# A nanobody against a MafI family immunity protein

The target was a MafI family immunity protein from Gammaproteobacteria: MSDSIDIKIANKKVSTLLNQCREVLCEDAIGEVVHYIEHSEPEIAFEGLLIELMQVDELPQNVDKISCIELGKHLNLDSESVLDDDFWAKFITFIQKPTGSS

The starting binder was a nanobody, numbered sequentially along its chain: QVQLVESGGGLVQAGGSLRLSCAASGSISTINIMGWYRQAPGKQRELVATITSGGRTYYADSVKGRFTISRDNAKNTVYLQMNSLKPEDTAVYYCRHTEWTSGGFGGYWGQGTQVTVSS

All structures and binding effects described here were predicted by computation, and none was measured in an experiment.

## Around target Tyr36 and Leu83

In round 1, T98R in CDR3 was computed to be strongly unfavorable. Binder Thr98 had nestled against target Glu32 and Tyr36, hydrogen-bonding to both, but the variant could not be docked reliably. Arginine might seem a natural partner for glutamate, yet it was probably too long for this space.

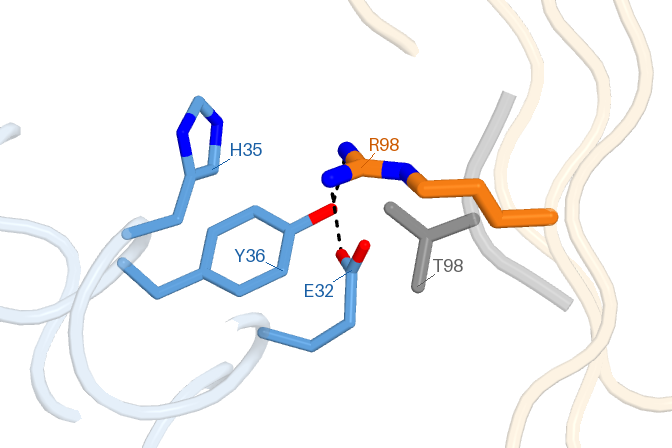
T98R near target Glu32, His35 and Tyr36, with the old side chain gray, the new one orange and target residues blue. Dashes in these pictures mark polar contacts in a single prediction; the text counts only contacts that most of the models share.

Round 2 tried I33F in CDR1, also computed to be highly unfavorable. Binder Ile33 had rested against target Tyr36, Ile44 and Leu83, and with phenylalanine no dependable complex emerged. Both residues are hydrophobic, so the ring's size and shape were the likely problem.

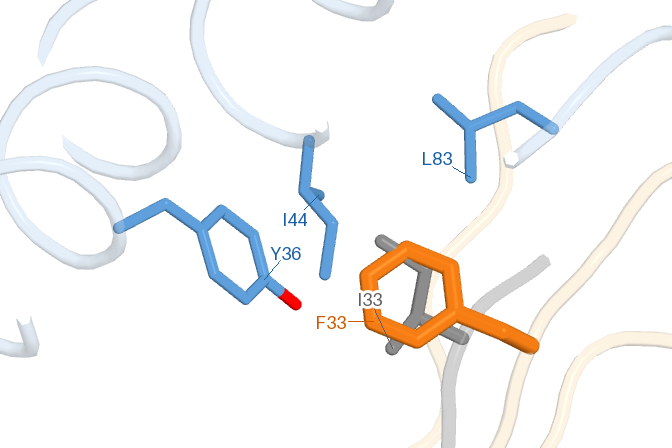
I33F beside target Tyr36, Ile44 and Leu83.

T52F+R56Y, in CDR2, was computed to be very unfavorable in round 3. Binder Thr52 had touched target Ile44, Val82 and Leu83 and hydrogen-bonded to the Val82 backbone, while binder Arg56 had formed a salt bridge with target Glu80. The variant's placement was uncertain, and neither substitution could be blamed individually.

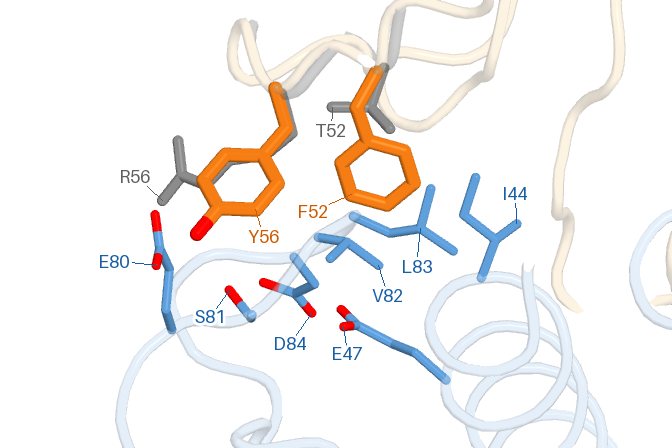
T52F+R56Y overlaid on the earlier pose, near target Ile44 and Glu80 through Asp84.

In round 4, the CDR2 substitution S53M was computed to be sharply unfavorable, leaving no trustworthy binding mode. Binder Ser53 had only grazed target Leu83, so lost contacts hardly explained this. There may have been no room for methionine.

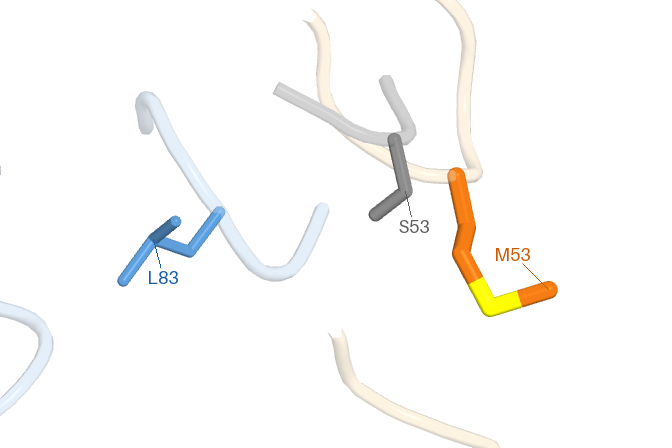
S53M next to target Leu83.

## CDR3 along the target's helices

Round 5 tested T98S, which was computed to be favorable and became the current lead. Binder Ser98 kept threonine's hydrogen bonds to target Glu32 and Tyr36. Nearby, binder Phe105 gained contact with target Tyr36 and a backbone-to-backbone hydrogen bond with Ala29. Removing a methyl group while keeping the hydroxyl may have let the loop settle closer.

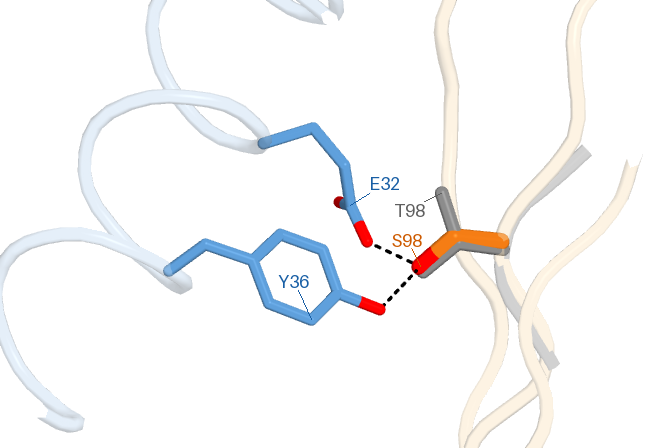
T98S with target Glu32 and Tyr36.

S102Q was computed to be unfavorable in round 6. Binder Ser102 had merely brushed target Gln55, and the glutamine made a backbone hydrogen bond to it. However, binder Thr101 lost its own bond to that residue, and binder Phe105 lost its hold on target Ala29's backbone and on Val33. The new bond apparently came at its neighbors' expense.

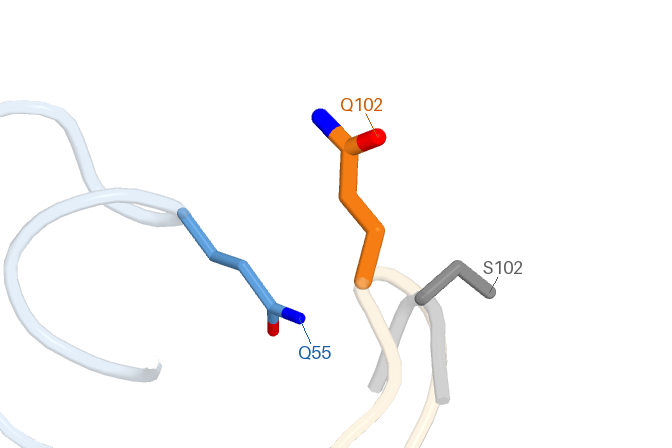
S102Q beside target Gln55.

For round 7, S98G was computed to be strongly unfavorable. Glycine lost serine's hydrogen bonds and scarcely reached target Glu32. Binder Thr50 also let go of target Glu41, and binder Phe105 lost its backbone bond to target Ala29. Taken with the arginine and threonine results, this suggested that position 98 needed a small side chain bearing a hydroxyl.

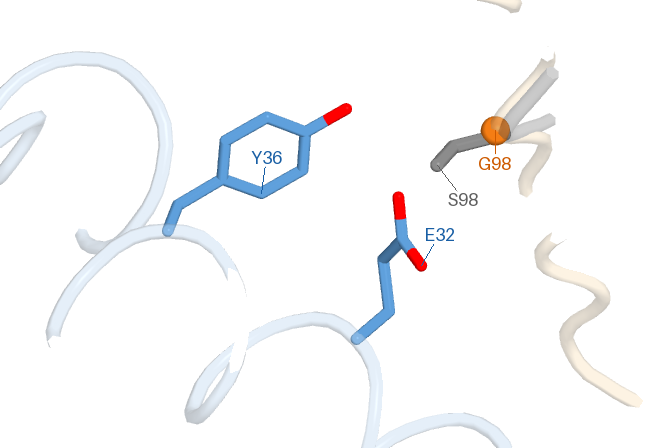
S98G near target Glu32 and Tyr36.

## CDR2 and CDR3 across the binding face

Round 8 combined T52E+S102F, computed to be highly unfavorable. The nanobody adopted another pose, in which binder Glu52 had no stable partner and binder Phe102 lay against target Ile5, Lys8, Ile9 and Lys12. A charge might have been unwelcome in Thr52's hydrophobic surroundings, or the ring might have favored another surface; the pair could not separate these explanations.

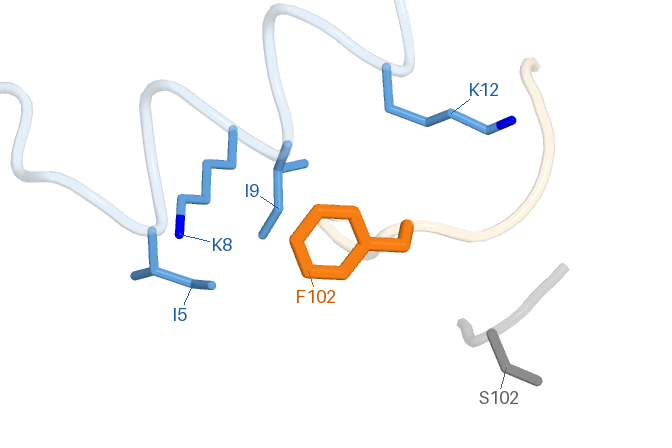
S102F near target Ile5, Lys8, Ile9 and Lys12, with the old binder overlaid on the variant's pose.

In round 9, R56Q was computed to be unfavorable. In the current lead, binder Arg56 touched target Val82 but no longer bridged to Glu80, and glutamine kept the Val82 contact. The contacts therefore did not explain the decline.

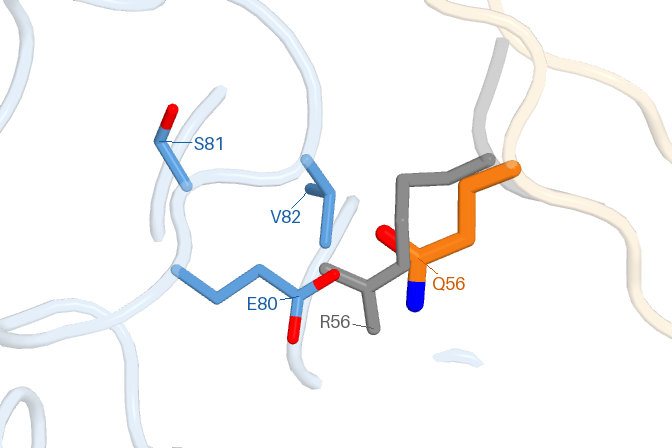
R56Q beside target Glu80, Ser81 and Val82.

W100S, in round 10, was computed to be very unfavorable, and its docking was unreliable. Binder Trp100 had covered target Gly48, Ile51, Glu52 and Leu83 and hydrogen-bonded to the Gly48 backbone. A glycine leaves a hollow on a helix surface, which a broad ring can fill and serine presumably could not.

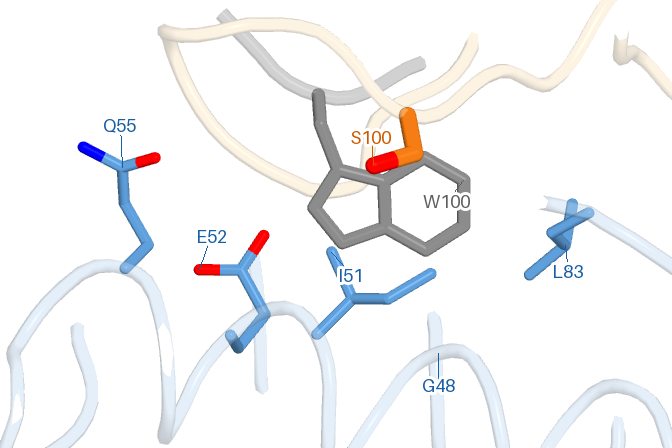
W100S with target Gly48, Ile51, Glu52, Gln55 and Leu83.

Round 11 brought T52Y+R96Y, computed to be sharply unfavorable, with no credible complex. It replaced both binder Thr52, the partner of target Val82's backbone, and binder Arg96, which had formed a salt bridge with target Glu32 and leaned on His35. Crowding, the lost charge or both could have been responsible.

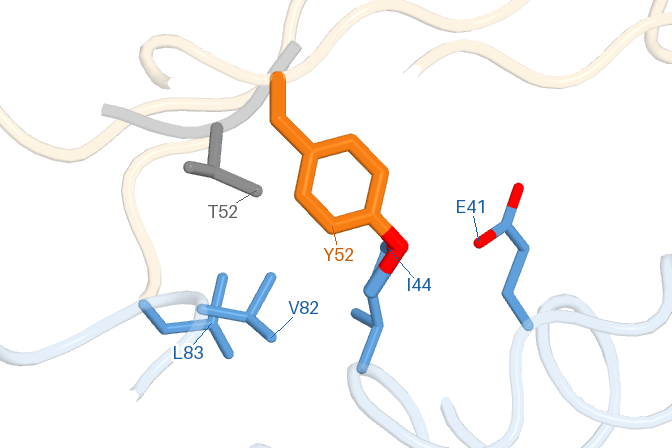
T52Y near target Glu41, Ile44, Val82 and Leu83.

In round 12, Y58F+F105W was computed to be strongly favorable, and it became the current lead, retaining T98S. Binder Phe58 sat against target Glu41 and Ile44, as tyrosine had. Binder Trp105 covered target Ala29, Glu32, Val33, Tyr36 and Gly48, keeping backbone hydrogen bonds to Ala29 and Glu52 but losing the close packing with Glu52.

Elsewhere, binder Ser53 gained a hydrogen bond to target Leu83's backbone, and binder Arg96 gained one to target Tyr36. Binder Ser98 kept only its hydrogen bond to target Glu32. The larger ring may have filled its site better, but neither substitution was tested alone.

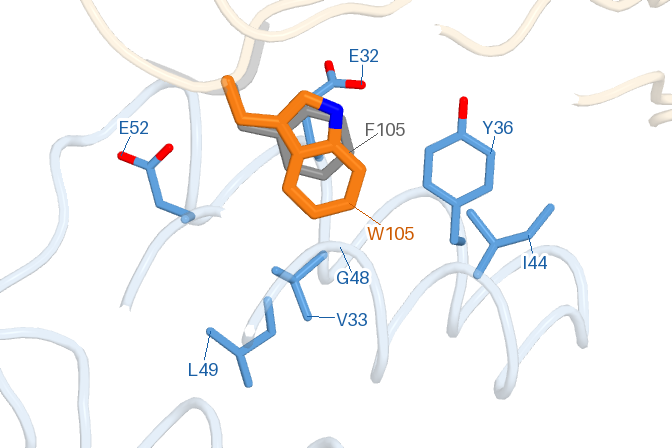
F105W among target Glu32, Val33, Tyr36, Ile44, Gly48, Leu49 and Glu52.

## Around target Val82 and Glu32

R56S+G106N was computed to be about neutral in round 13 and was not kept. Binder Ser56 retained contact with target Val82 but not Glu80, while binder Asn106 reached target Asp28, where glycine had only skimmed Glu32. Binder Phe58 gained contact with target Val82, and binder Trp105 lost its bond to target Ala29. Gains and losses may have canceled.

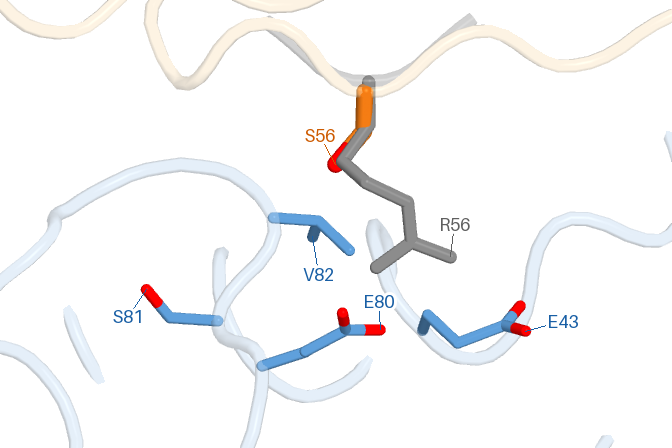
R56S near target Glu43, Glu80, Ser81 and Val82.

Round 14 paired I33P+S53N, computed to be unfavorable. Binder Asn53 preserved the bond to target Leu83's backbone, but binder Pro33 touched only Leu83, giving up target Tyr36 and Ile44. Binder Thr52 also lost contact with target Ile44 and Leu83. Binder Arg96 switched its hydrogen bond from target Tyr36 to His35, and binder Trp100 gained one to target Glu52. Thinner hydrophobic packing was a plausible cause, though the two substitutions were not separated.

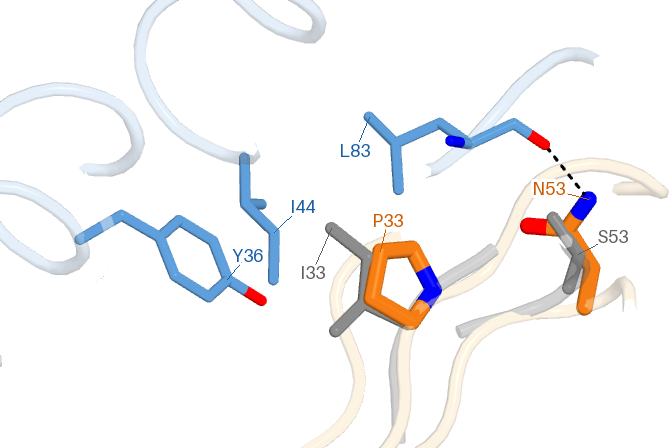
I33P+S53N beside target Tyr36, Ile44 and Leu83.

In round 15, F58Y+R96E was computed to be highly unfavorable and gave no convincing pose. Binder Tyr58 had been tolerated beside target Glu41 and Ile44 in earlier leads. Suspicion therefore fell on binder Glu96, which would put a negative charge where arginine had paired with target Glu32.

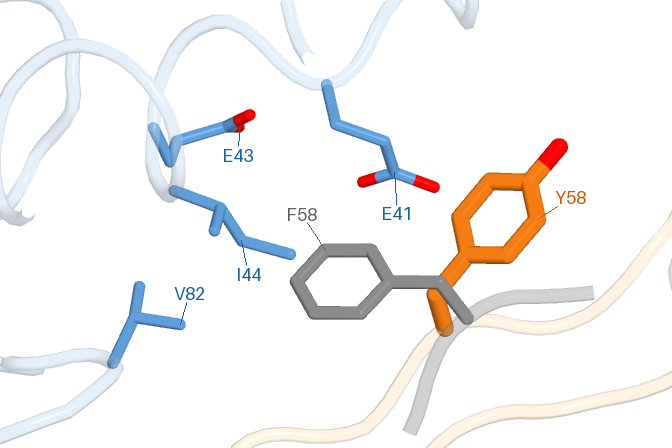
F58Y near target Glu41, Glu43, Ile44 and Val82.

R96T alone was computed to be strongly unfavorable in round 16, again without a reliable placement. Short, neutral threonine could hardly reproduce binder Arg96's salt bridge to target Glu32, hydrogen bond to Tyr36 and contact with His35. This isolated change supported a need for arginine's reach and charge, consistent with the tyrosine and glutamate variants.

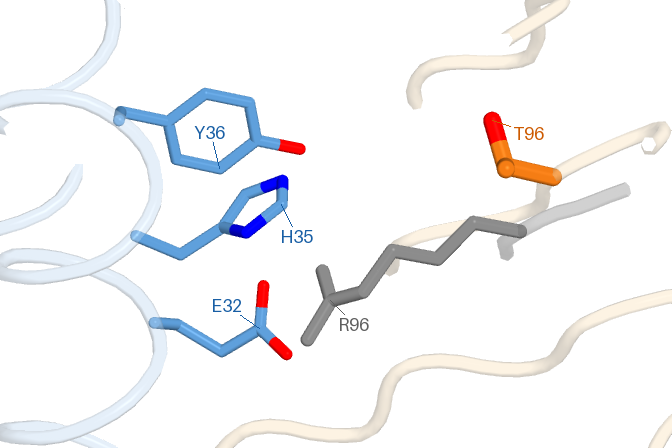
R96T with target Glu32, His35 and Tyr36.

For round 17, R56W+W105Q was computed to be very unfavorable, leaving the complex poorly defined. Binder Arg56 had lain against target Glu80 and Val82, and binder Trp105 had spanned the surface from target Ala29 to Gly48. Losing that broad ring probably hurt, although added bulk at position 56 could also have contributed.

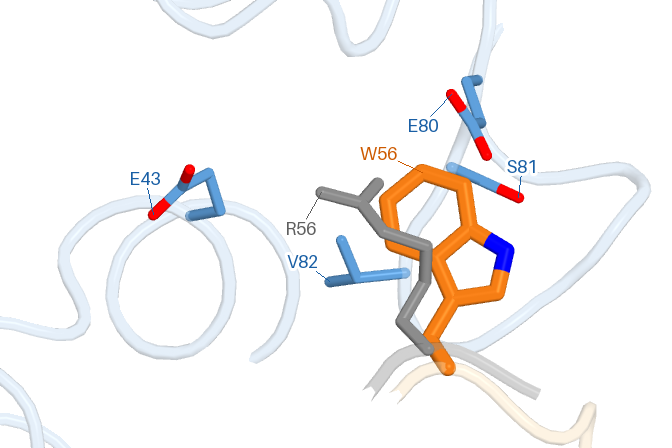
R56W overlaid on the earlier pose, near target Glu43, Glu80, Ser81 and Val82.

## What this target wants from a binder

The best design came from round 12 and carried Y58F+T98S+F105W. Its predicted binding was much better than the starting nanobody's, and its interface was modelled with confidence.

Its sequence was: QVQLVESGGGLVQAGGSLRLSCAASGSISTINIMGWYRQAPGKQRELVATITSGGRTFYADSVKGRFTISRDNAKNTVYLQMNSLKPEDTAVYYCRHSEWTSGGWGGYWGQGTQVTVSS

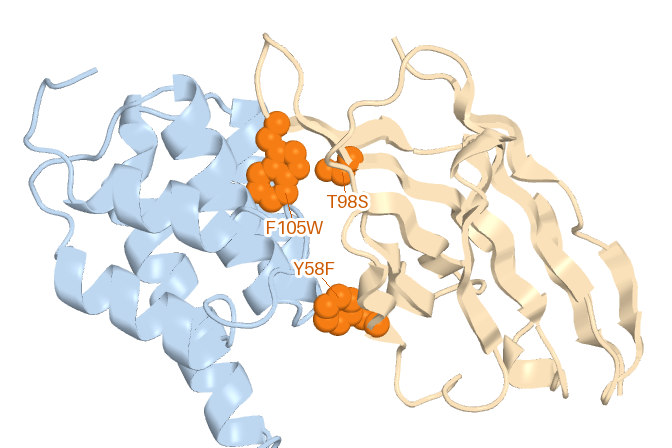
The whole final complex, with the target pale blue, the binder pale orange and side chains that differ from the start as orange spheres.

The predictions favored large aromatic residues at binder positions 100 and 105, covering the helical surface around target Gly48. Beside target Glu32, they favored a long, positive arginine at binder position 96 and a small, hydroxyl-bearing serine at 98.

Near target Ile44 and Leu83, the preferred binder residues were compact: Ile33 for hydrophobic packing, with Thr52 and Ser53 bonding to the target's backbone. Binder Phe58 added a ring against target Glu41 and Ile44. Evidence at positions 52 and 58 came only from paired substitutions, and the case for Arg56 was mixed. Binder Tyr37 and Thr50 hydrogen-bonded to target His35 and Glu41, respectively, but were never varied.

The predictions argued against added bulk at binder positions 33, 53 and 98, and probably at 52 and 102. They also disfavored stripping position 98 to glycine, shrinking Trp100 or removing Arg96's charge.